A phenylalanine on a β-strand offers the only aromatic ring on the sheet portion of this binding site, which belongs to a DUF1491 domain-containing protein from Alphaproteobacteria. Acidic strand residues, loops and helices complete the surface, and the binder is a 122-residue nanobody. All structures and binding changes described here come from computation, and none has been checked by experiment.

Target sequence: MEDILKSELIIKSVTRIAQREGVPIFILKKGDFDSGIILIKIDLLNGKGRLLRRNLSYSLDKDMSFVEFIKLHDSTELVYSDLNKLVENEVRIDPDIWVVEIEDKKGRNFFEYT

Starting nanobody: QVQLQESGGGLVQAGGSLRLSCAASGTLDGILRMGWYRQAPGKERELVASILSSGRTLYADSVKGRFTISRDNAKNTVYLQMNSLKPEDTAVYYCAVKKLGPIRPGLTEIYWGQGTQVTVSS

Predicted structure:
Amino acid sequence: MEDILKSELIIKSVTRIAQREGVPIFILKKGDFDSGIILIKIDLLNGKGRLLRRNLSYSLDKDMSFVEFIKLHDSTELVYSDLNKLVENEVRIDPDIWVVEIEDKKGRNFFEYT
Amino acid sequence: QVQLQESGGGLVQAGGSLRLSCAASGTLDGILRMGWYRQAPGKERELVASILSSGRTLYADSVKGRFTISRDNAKNTVYLQMNSLKPEDTAVYYCAVKKLGPIRPGLTEIYWGQGTQVTVSS
């Protein structure tokens, strides 16, 4: 219905933005090229991190698609072992999911600009 | 599994230099980056310097121009050359390796050394 950028192109664009700011970004697992959901792991560089899922949602009121980010944990941040458990569960449920990791002590979601 | 062996810490006067070494052994495929963190009493551990598998280096703002990270691929060893040391650099320094998990896609593991004390006296 609406034009939606392919997931691979979104990830390529975000990678260029992160690289320009000196922020490392890793593709840990490729997903469906066109429409794979993007799981975003943010390493806070202190042994802890955050996990977000980038969803495409639909608003009936506005008759349009929009991007939504869902934090997958209640706490502000998690140690790596707990984050890995969450990532493993997401990949098991949806094998077509992308897993991308950003290393940023500020905790920025570089996918927000997409 | 990755084992990390650190050396080179100690006591030094402000303005002096130290060189830290970290030798990695074990299962070394899938390394994404190696680096150095530090932790001062009462503070959170922070990344000081890293070297990515591509060879690109990254530094905390507080150490840029004074610290240099390098890697000897033949020895699987990373070095941190610390020049112009300040009392604010006093901390326990930890070597760290981030790698892909060996079996499950999408997972990473981080391995830590035991730490080496660096004390910079004024």

Numbering is sequential along each chain, with no antibody scheme applied. Each mutant is made from, and compared with, the best design so far, called the template.

The first mutant, L58→W in CDR2, is a poorer predicted binder. Leucine packs against P24 in a target loop, whereas tryptophan gives up that contact and only grazes G22. The large, rigid indole seems to fit less well against the proline.

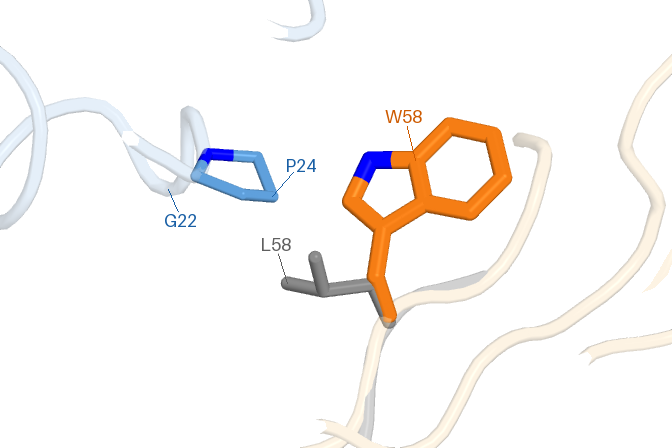
L58→W beside target G22 and P24, with the old side chain gray, the new one orange and target residues blue. In every panel, a dashed line is a polar contact in that particular model; the text counts only contacts that most of the models share.

R104→V in CDR3 is predicted to improve binding. Arginine both packs against the target's helical E88 and forms a salt bridge with it; valine keeps only the packing. Elsewhere, binder R56 settles against target G22 and binder T108 gains a hydrogen bond to target Y80. An exposed salt bridge may be worth little once desolvation and the ordering of a long side chain are paid for. This mutant becomes the template.

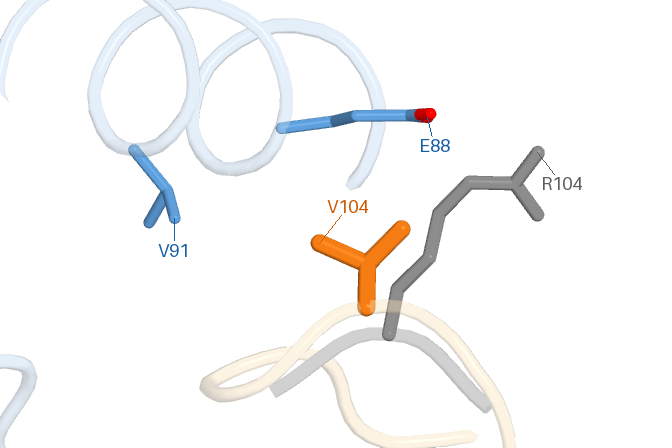
R104→V with target E88 and V91.

The combination L52→M + K98→R + L100→V is predicted to bind far worse. In the template, L52 in CDR2 covers target P24 and F26, while in CDR3, K98 pairs with the target's acidic D43, E101 and E103, and L100 rests on target L28. The mutant cannot be placed reliably on the target, so its contacts do not reveal which substitution is responsible.

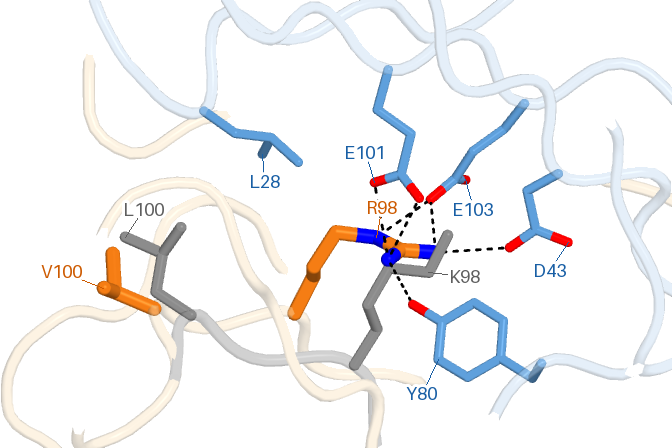
K98→R and L100→V with target L28, D43, Y80, E101 and E103.

I110→Y in CDR3 is predicted to impair binding. Isoleucine packs on target Y80, and tyrosine preserves this while also packing against and hydrogen bonding to target D43. These added contacts do not explain the decline, and the template retains isoleucine.

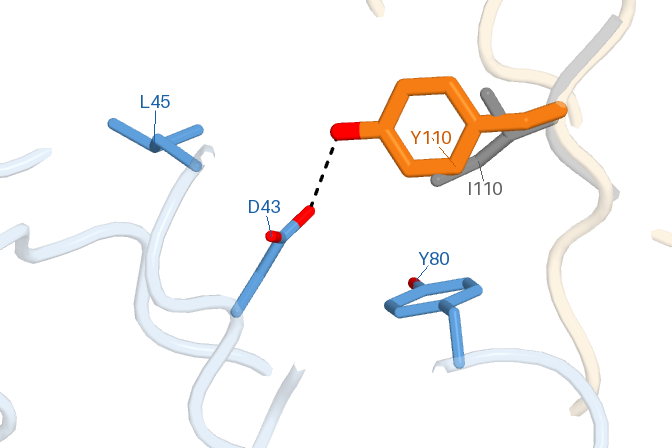
I110→Y near target D43, L45 and Y80.

R33→S + L52→A + I110→Y gives a better predicted binder and the next template. In CDR1, serine replaces arginine's packing and salt bridge at target E103 with a hydrogen bond. Alanine at 52 keeps target F26 but releases P24, and Y110 again engages target D43 and Y80. Binder L32 now reaches target L28 and binder K98 packs on E103, although binder E44 and T108 each lose a hydrogen bond. The smaller side chains may let the nanobody sit closer to the sheet, but their separate contributions are unresolved.

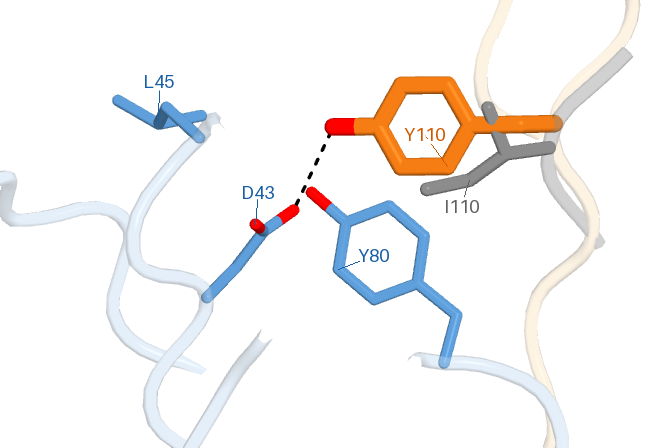
I110→Y in the combined mutant, with target D43, L45 and Y80.

T108→S in CDR3 leaves predicted binding essentially unchanged. Serine preserves threonine's packing on target L28, its hydrogen bond to K41 and its backbone hydrogen bond to N84, and adds bonds to Y80 and E101. Extra polar contacts may merely replace bonds to water, and the template keeps threonine.

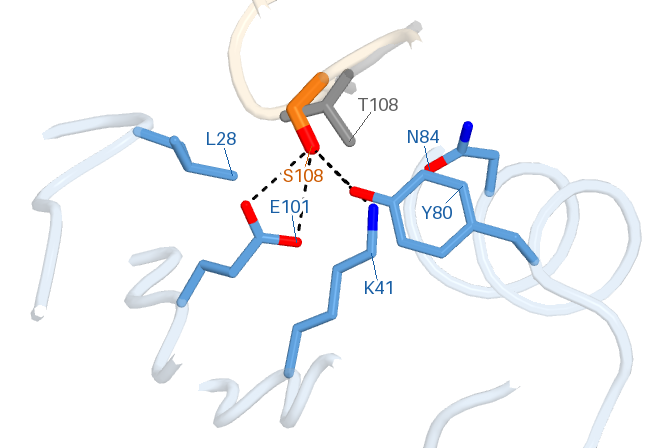
T108→S among target L28, K41, Y80, N84 and E101.

With S33→G + S53→R + G106→R, the nanobody is predicted to bind much more weakly. Previously S33 bonded to target E103, S53 in CDR2 brushed F26, and G106 in CDR3 lay lightly against L28, K29, V87 and V99. None of the replacements holds a stable contact. The binder shifts, and its L32, A52 and L100 lose their packing on target F26 or L28. Bulky charges beside these largely nonpolar surfaces are a plausible cause, though the lost serine hydroxyl at 33 may also matter.

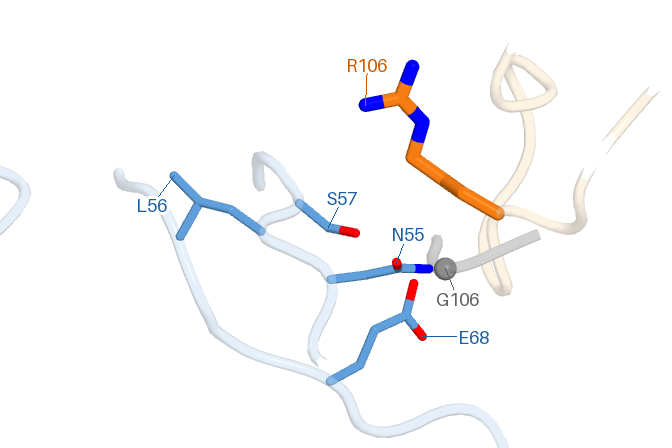
G106→R with target N55, L56, S57 and E68, the old binder overlaid on the new pose.

L58→D is a far poorer predicted binder. Aspartate abandons target P24 and merely skims L45, while binder L32 and A52 lose their hold on target L28 and F26, respectively. A short, charged side chain cannot reproduce leucine's nonpolar surface, and a regained bond from binder T108 to target Y80 evidently does not compensate.

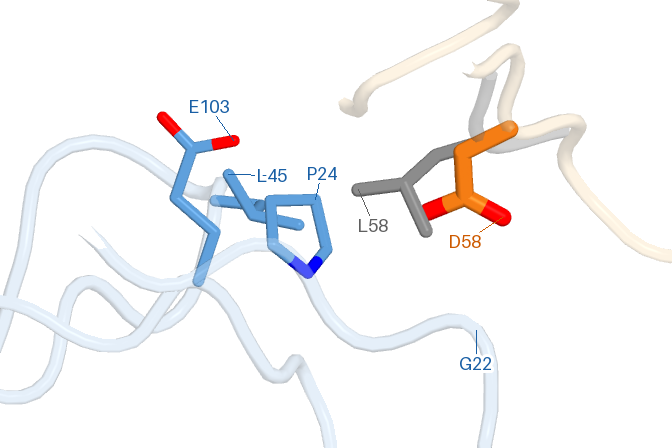
L58→D with target G22, P24, L45 and E103.

L58→E + P105→D + T108→F is predicted to impair binding severely. The substitutions remove the leucine on target P24, the CDR3 proline on target K29 and the hydroxyl that bonds to target K41. No dependable model of the complex emerges. The acid at 58 is suspect given the preceding mutant, but any of these changes could contribute.

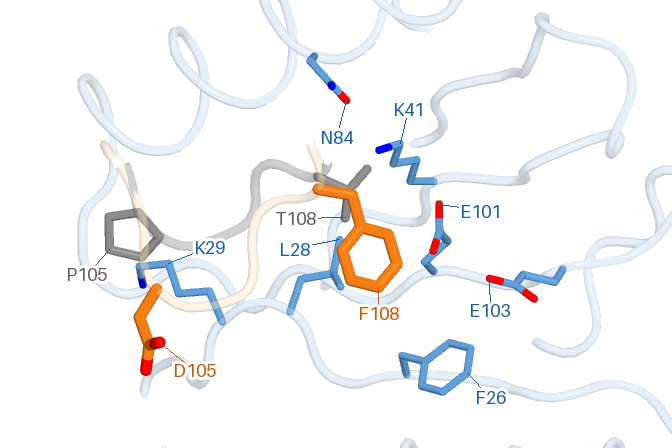
T108→F and P105→D with target F26, L28, K29, K41, N84, E101 and E103.

Y110→W is predicted to bind worse. Tryptophan still packs on target Y80 but loses tyrosine's hydrogen bond to D43. Binder S33 loses its bond to target E103 and binder K98 its packing there, while framework residues E44, L47 and D61 gain polar contacts. The larger ring may nudge the nanobody away from its fit at the acidic patch.

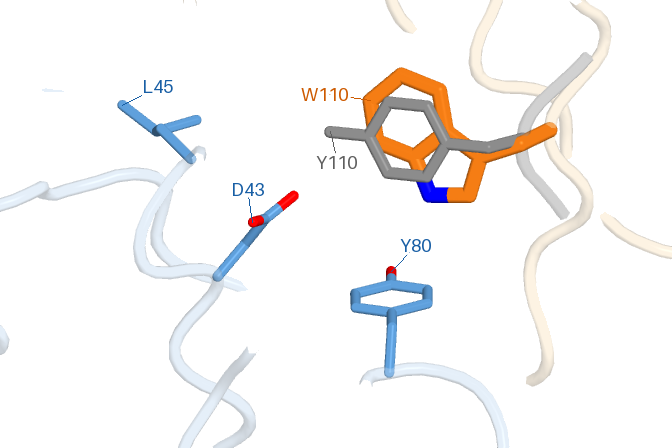
Y110→W beside target D43, L45 and Y80.

S53→D + K98→H + G106→Y likewise yields a poorer predicted binder. Aspartate loses serine's faint contact with target F26. Histidine, mostly uncharged at neutral pH, trades lysine's salt bridges for hydrogen bonds to target Y80 and E103. Tyrosine packs on target L28, K29, V87 and V91, where glycine made little contact, but binder L32, S33 and A52 each lose an interaction. Loss of the positive charge is a reasonable, though unisolated, explanation.

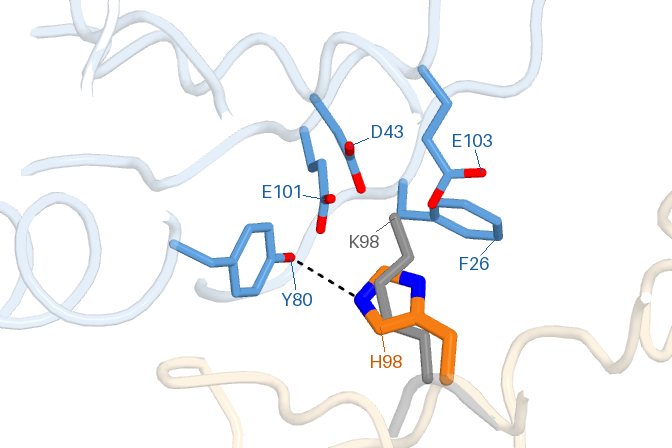
K98→H with target F26, D43, Y80, E101 and E103.

K98→R alone is predicted to bind far more weakly. Arginine keeps the salt bridges to target E101 and E103 but loses the one to D43, along with the packing on E103; binder S33 also lets go of E103. Since charge is conserved, geometry is the likely cause: lysine's compact ammonium group appears to fit among the carboxylates better than a broad guanidinium. This substitution could account for much of the decline in the earlier combination containing it.

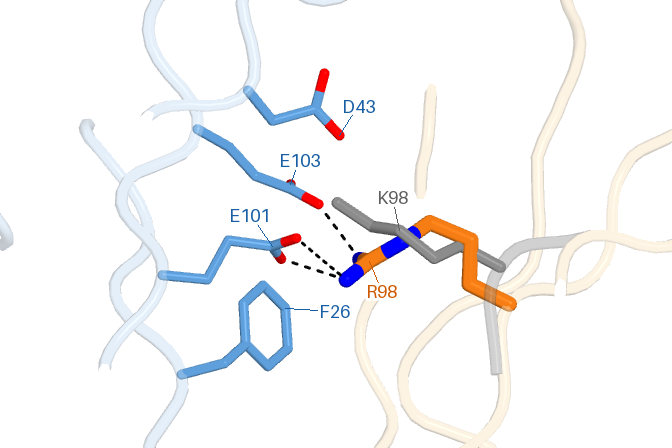
K98→R with target F26, D43, E101 and E103.

R56→I in CDR2 is predicted to bind more tightly. Arginine hydrogen bonds to the backbone of target Q19 and packs on G22, whereas isoleucine lies along Q19, G22, V23 and P24. A branched aliphatic side chain seems well matched to this largely nonpolar stretch where a helix gives way to a loop. The substitution is carried into the template.

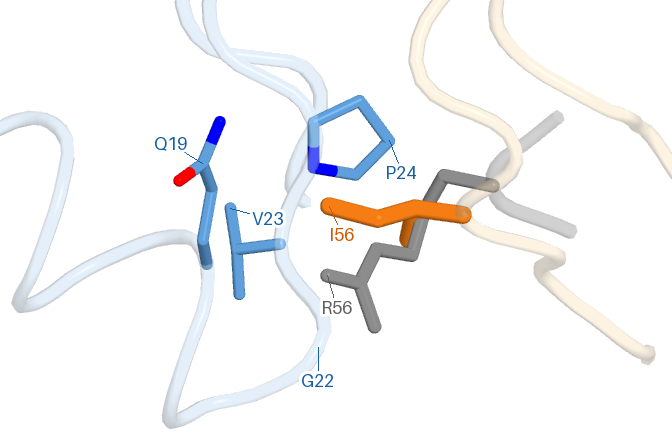
R56→I against target Q19, G22, V23 and P24.

The reversion Y110→I makes no appreciable difference to predicted binding. Packing on target Y80 survives and the hydrogen bond to D43 disappears, so that bond appears dispensable. This also suggests that the earlier gain from R33→S + L52→A + I110→Y owed more to one or both of the first two substitutions. Tyrosine stays in the template.

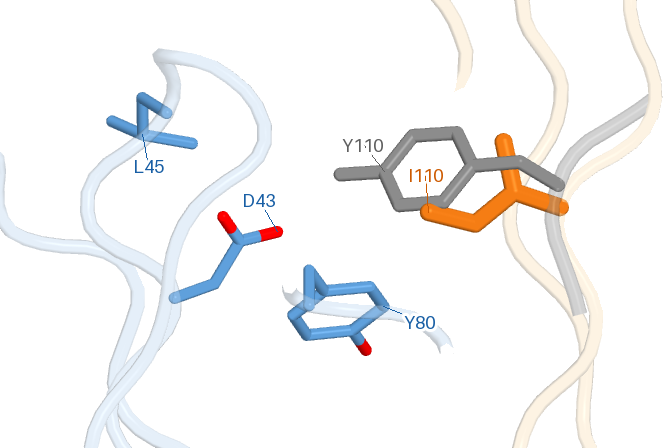
Y110→I with target D43, L45 and Y80.

I56→F is predicted to impair binding. Phenylalanine touches the same target residues as isoleucine, Q19 and G22 through P24, but binder A52 loses the contact it now has with P24, and binder S33 and K98 lose interactions with target E103. The ring may be accommodated only at the expense of the fit elsewhere.

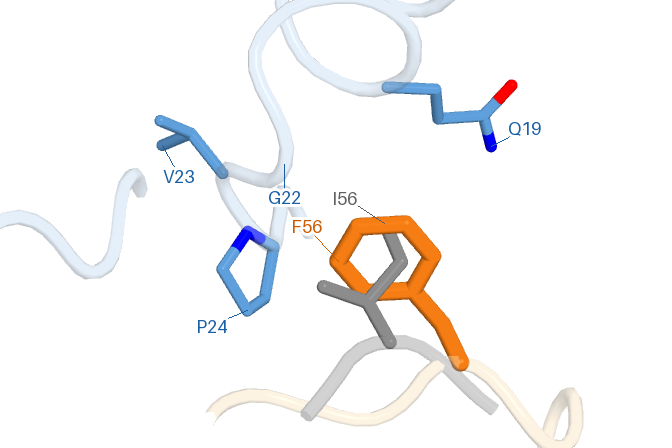
I56→F against target Q19, G22, V23 and P24.

V104→A is predicted to bind about as well as the template, which retains valine. Alanine scarcely reaches target E88, so valine's packing there seems to contribute little. The earlier improvement at this position may therefore have come mainly from removing arginine.

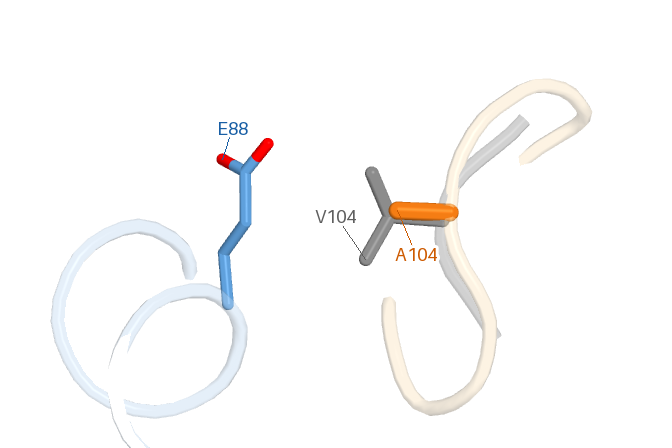
V104→A beside target E88.

G106→V is also neutral for predicted binding and is not retained. Valine turns glycine's glancing contacts with target L28, V87 and V99 into packing, and binder T108 gains a bond to target E101. However, binder L32 and L100 lose target L28, and binder V104 loses E88, so gains and losses appear to cancel.

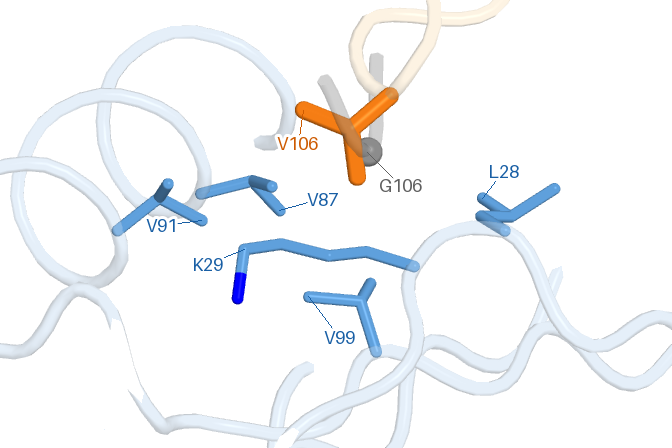
G106→V among target L28, K29, V87, V91 and V99.

The best design overall carries R33→S + L52→A + R56→I + R104→V + I110→Y. It is a far better predicted binder than the starting nanobody, and its interface is modelled with confidence.

Final nanobody: QVQLQESGGGLVQAGGSLRLSCAASGTLDGILSMGWYRQAPGKERELVASIASSGITLYADSVKGRFTISRDNAKNTVYLQMNSLKPEDTAVYYCAVKKLGPIVPGLTEYYWGQGTQVTVSS

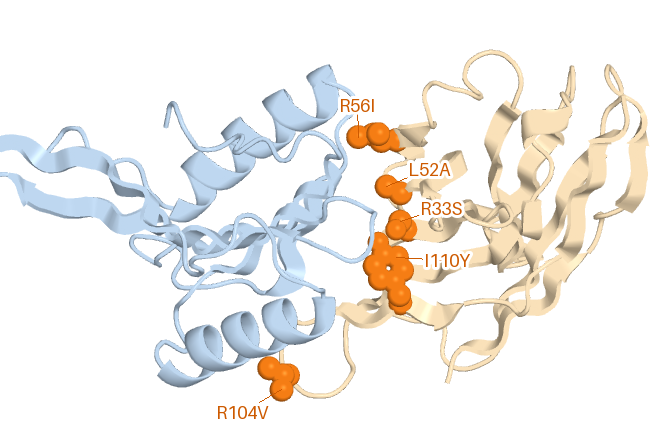
The final complex, with the target pale blue, the binder pale orange and side chains that differ from the start shown as orange spheres.

For this target, the predictions favor a lysine at binder position 98, set among target D43, E101 and E103, with aliphatic side chains at 56 and 58 covering the target loop around P24. Small residues at binder 33 and 52, tested together, suit target E103 and F26. Binder L32 and L100 pack on the sheet at L28, P105 meets K29 and L107 lies along the helix bearing N84 to E88, although none of these was varied alone. Position 108 accepts threonine or serine for bonding to target K41, and 110 accepts isoleucine or, in the later templates, tyrosine against target Y80. Position 104 does best small and uncharged, and 106 tolerates glycine or valine. The predictions disfavor arginine at 56, 98 and 104, an acid at 58, phenylalanine at 56 and tryptophan at 58 or 110, and they give little reward for added contacts that displace existing ones.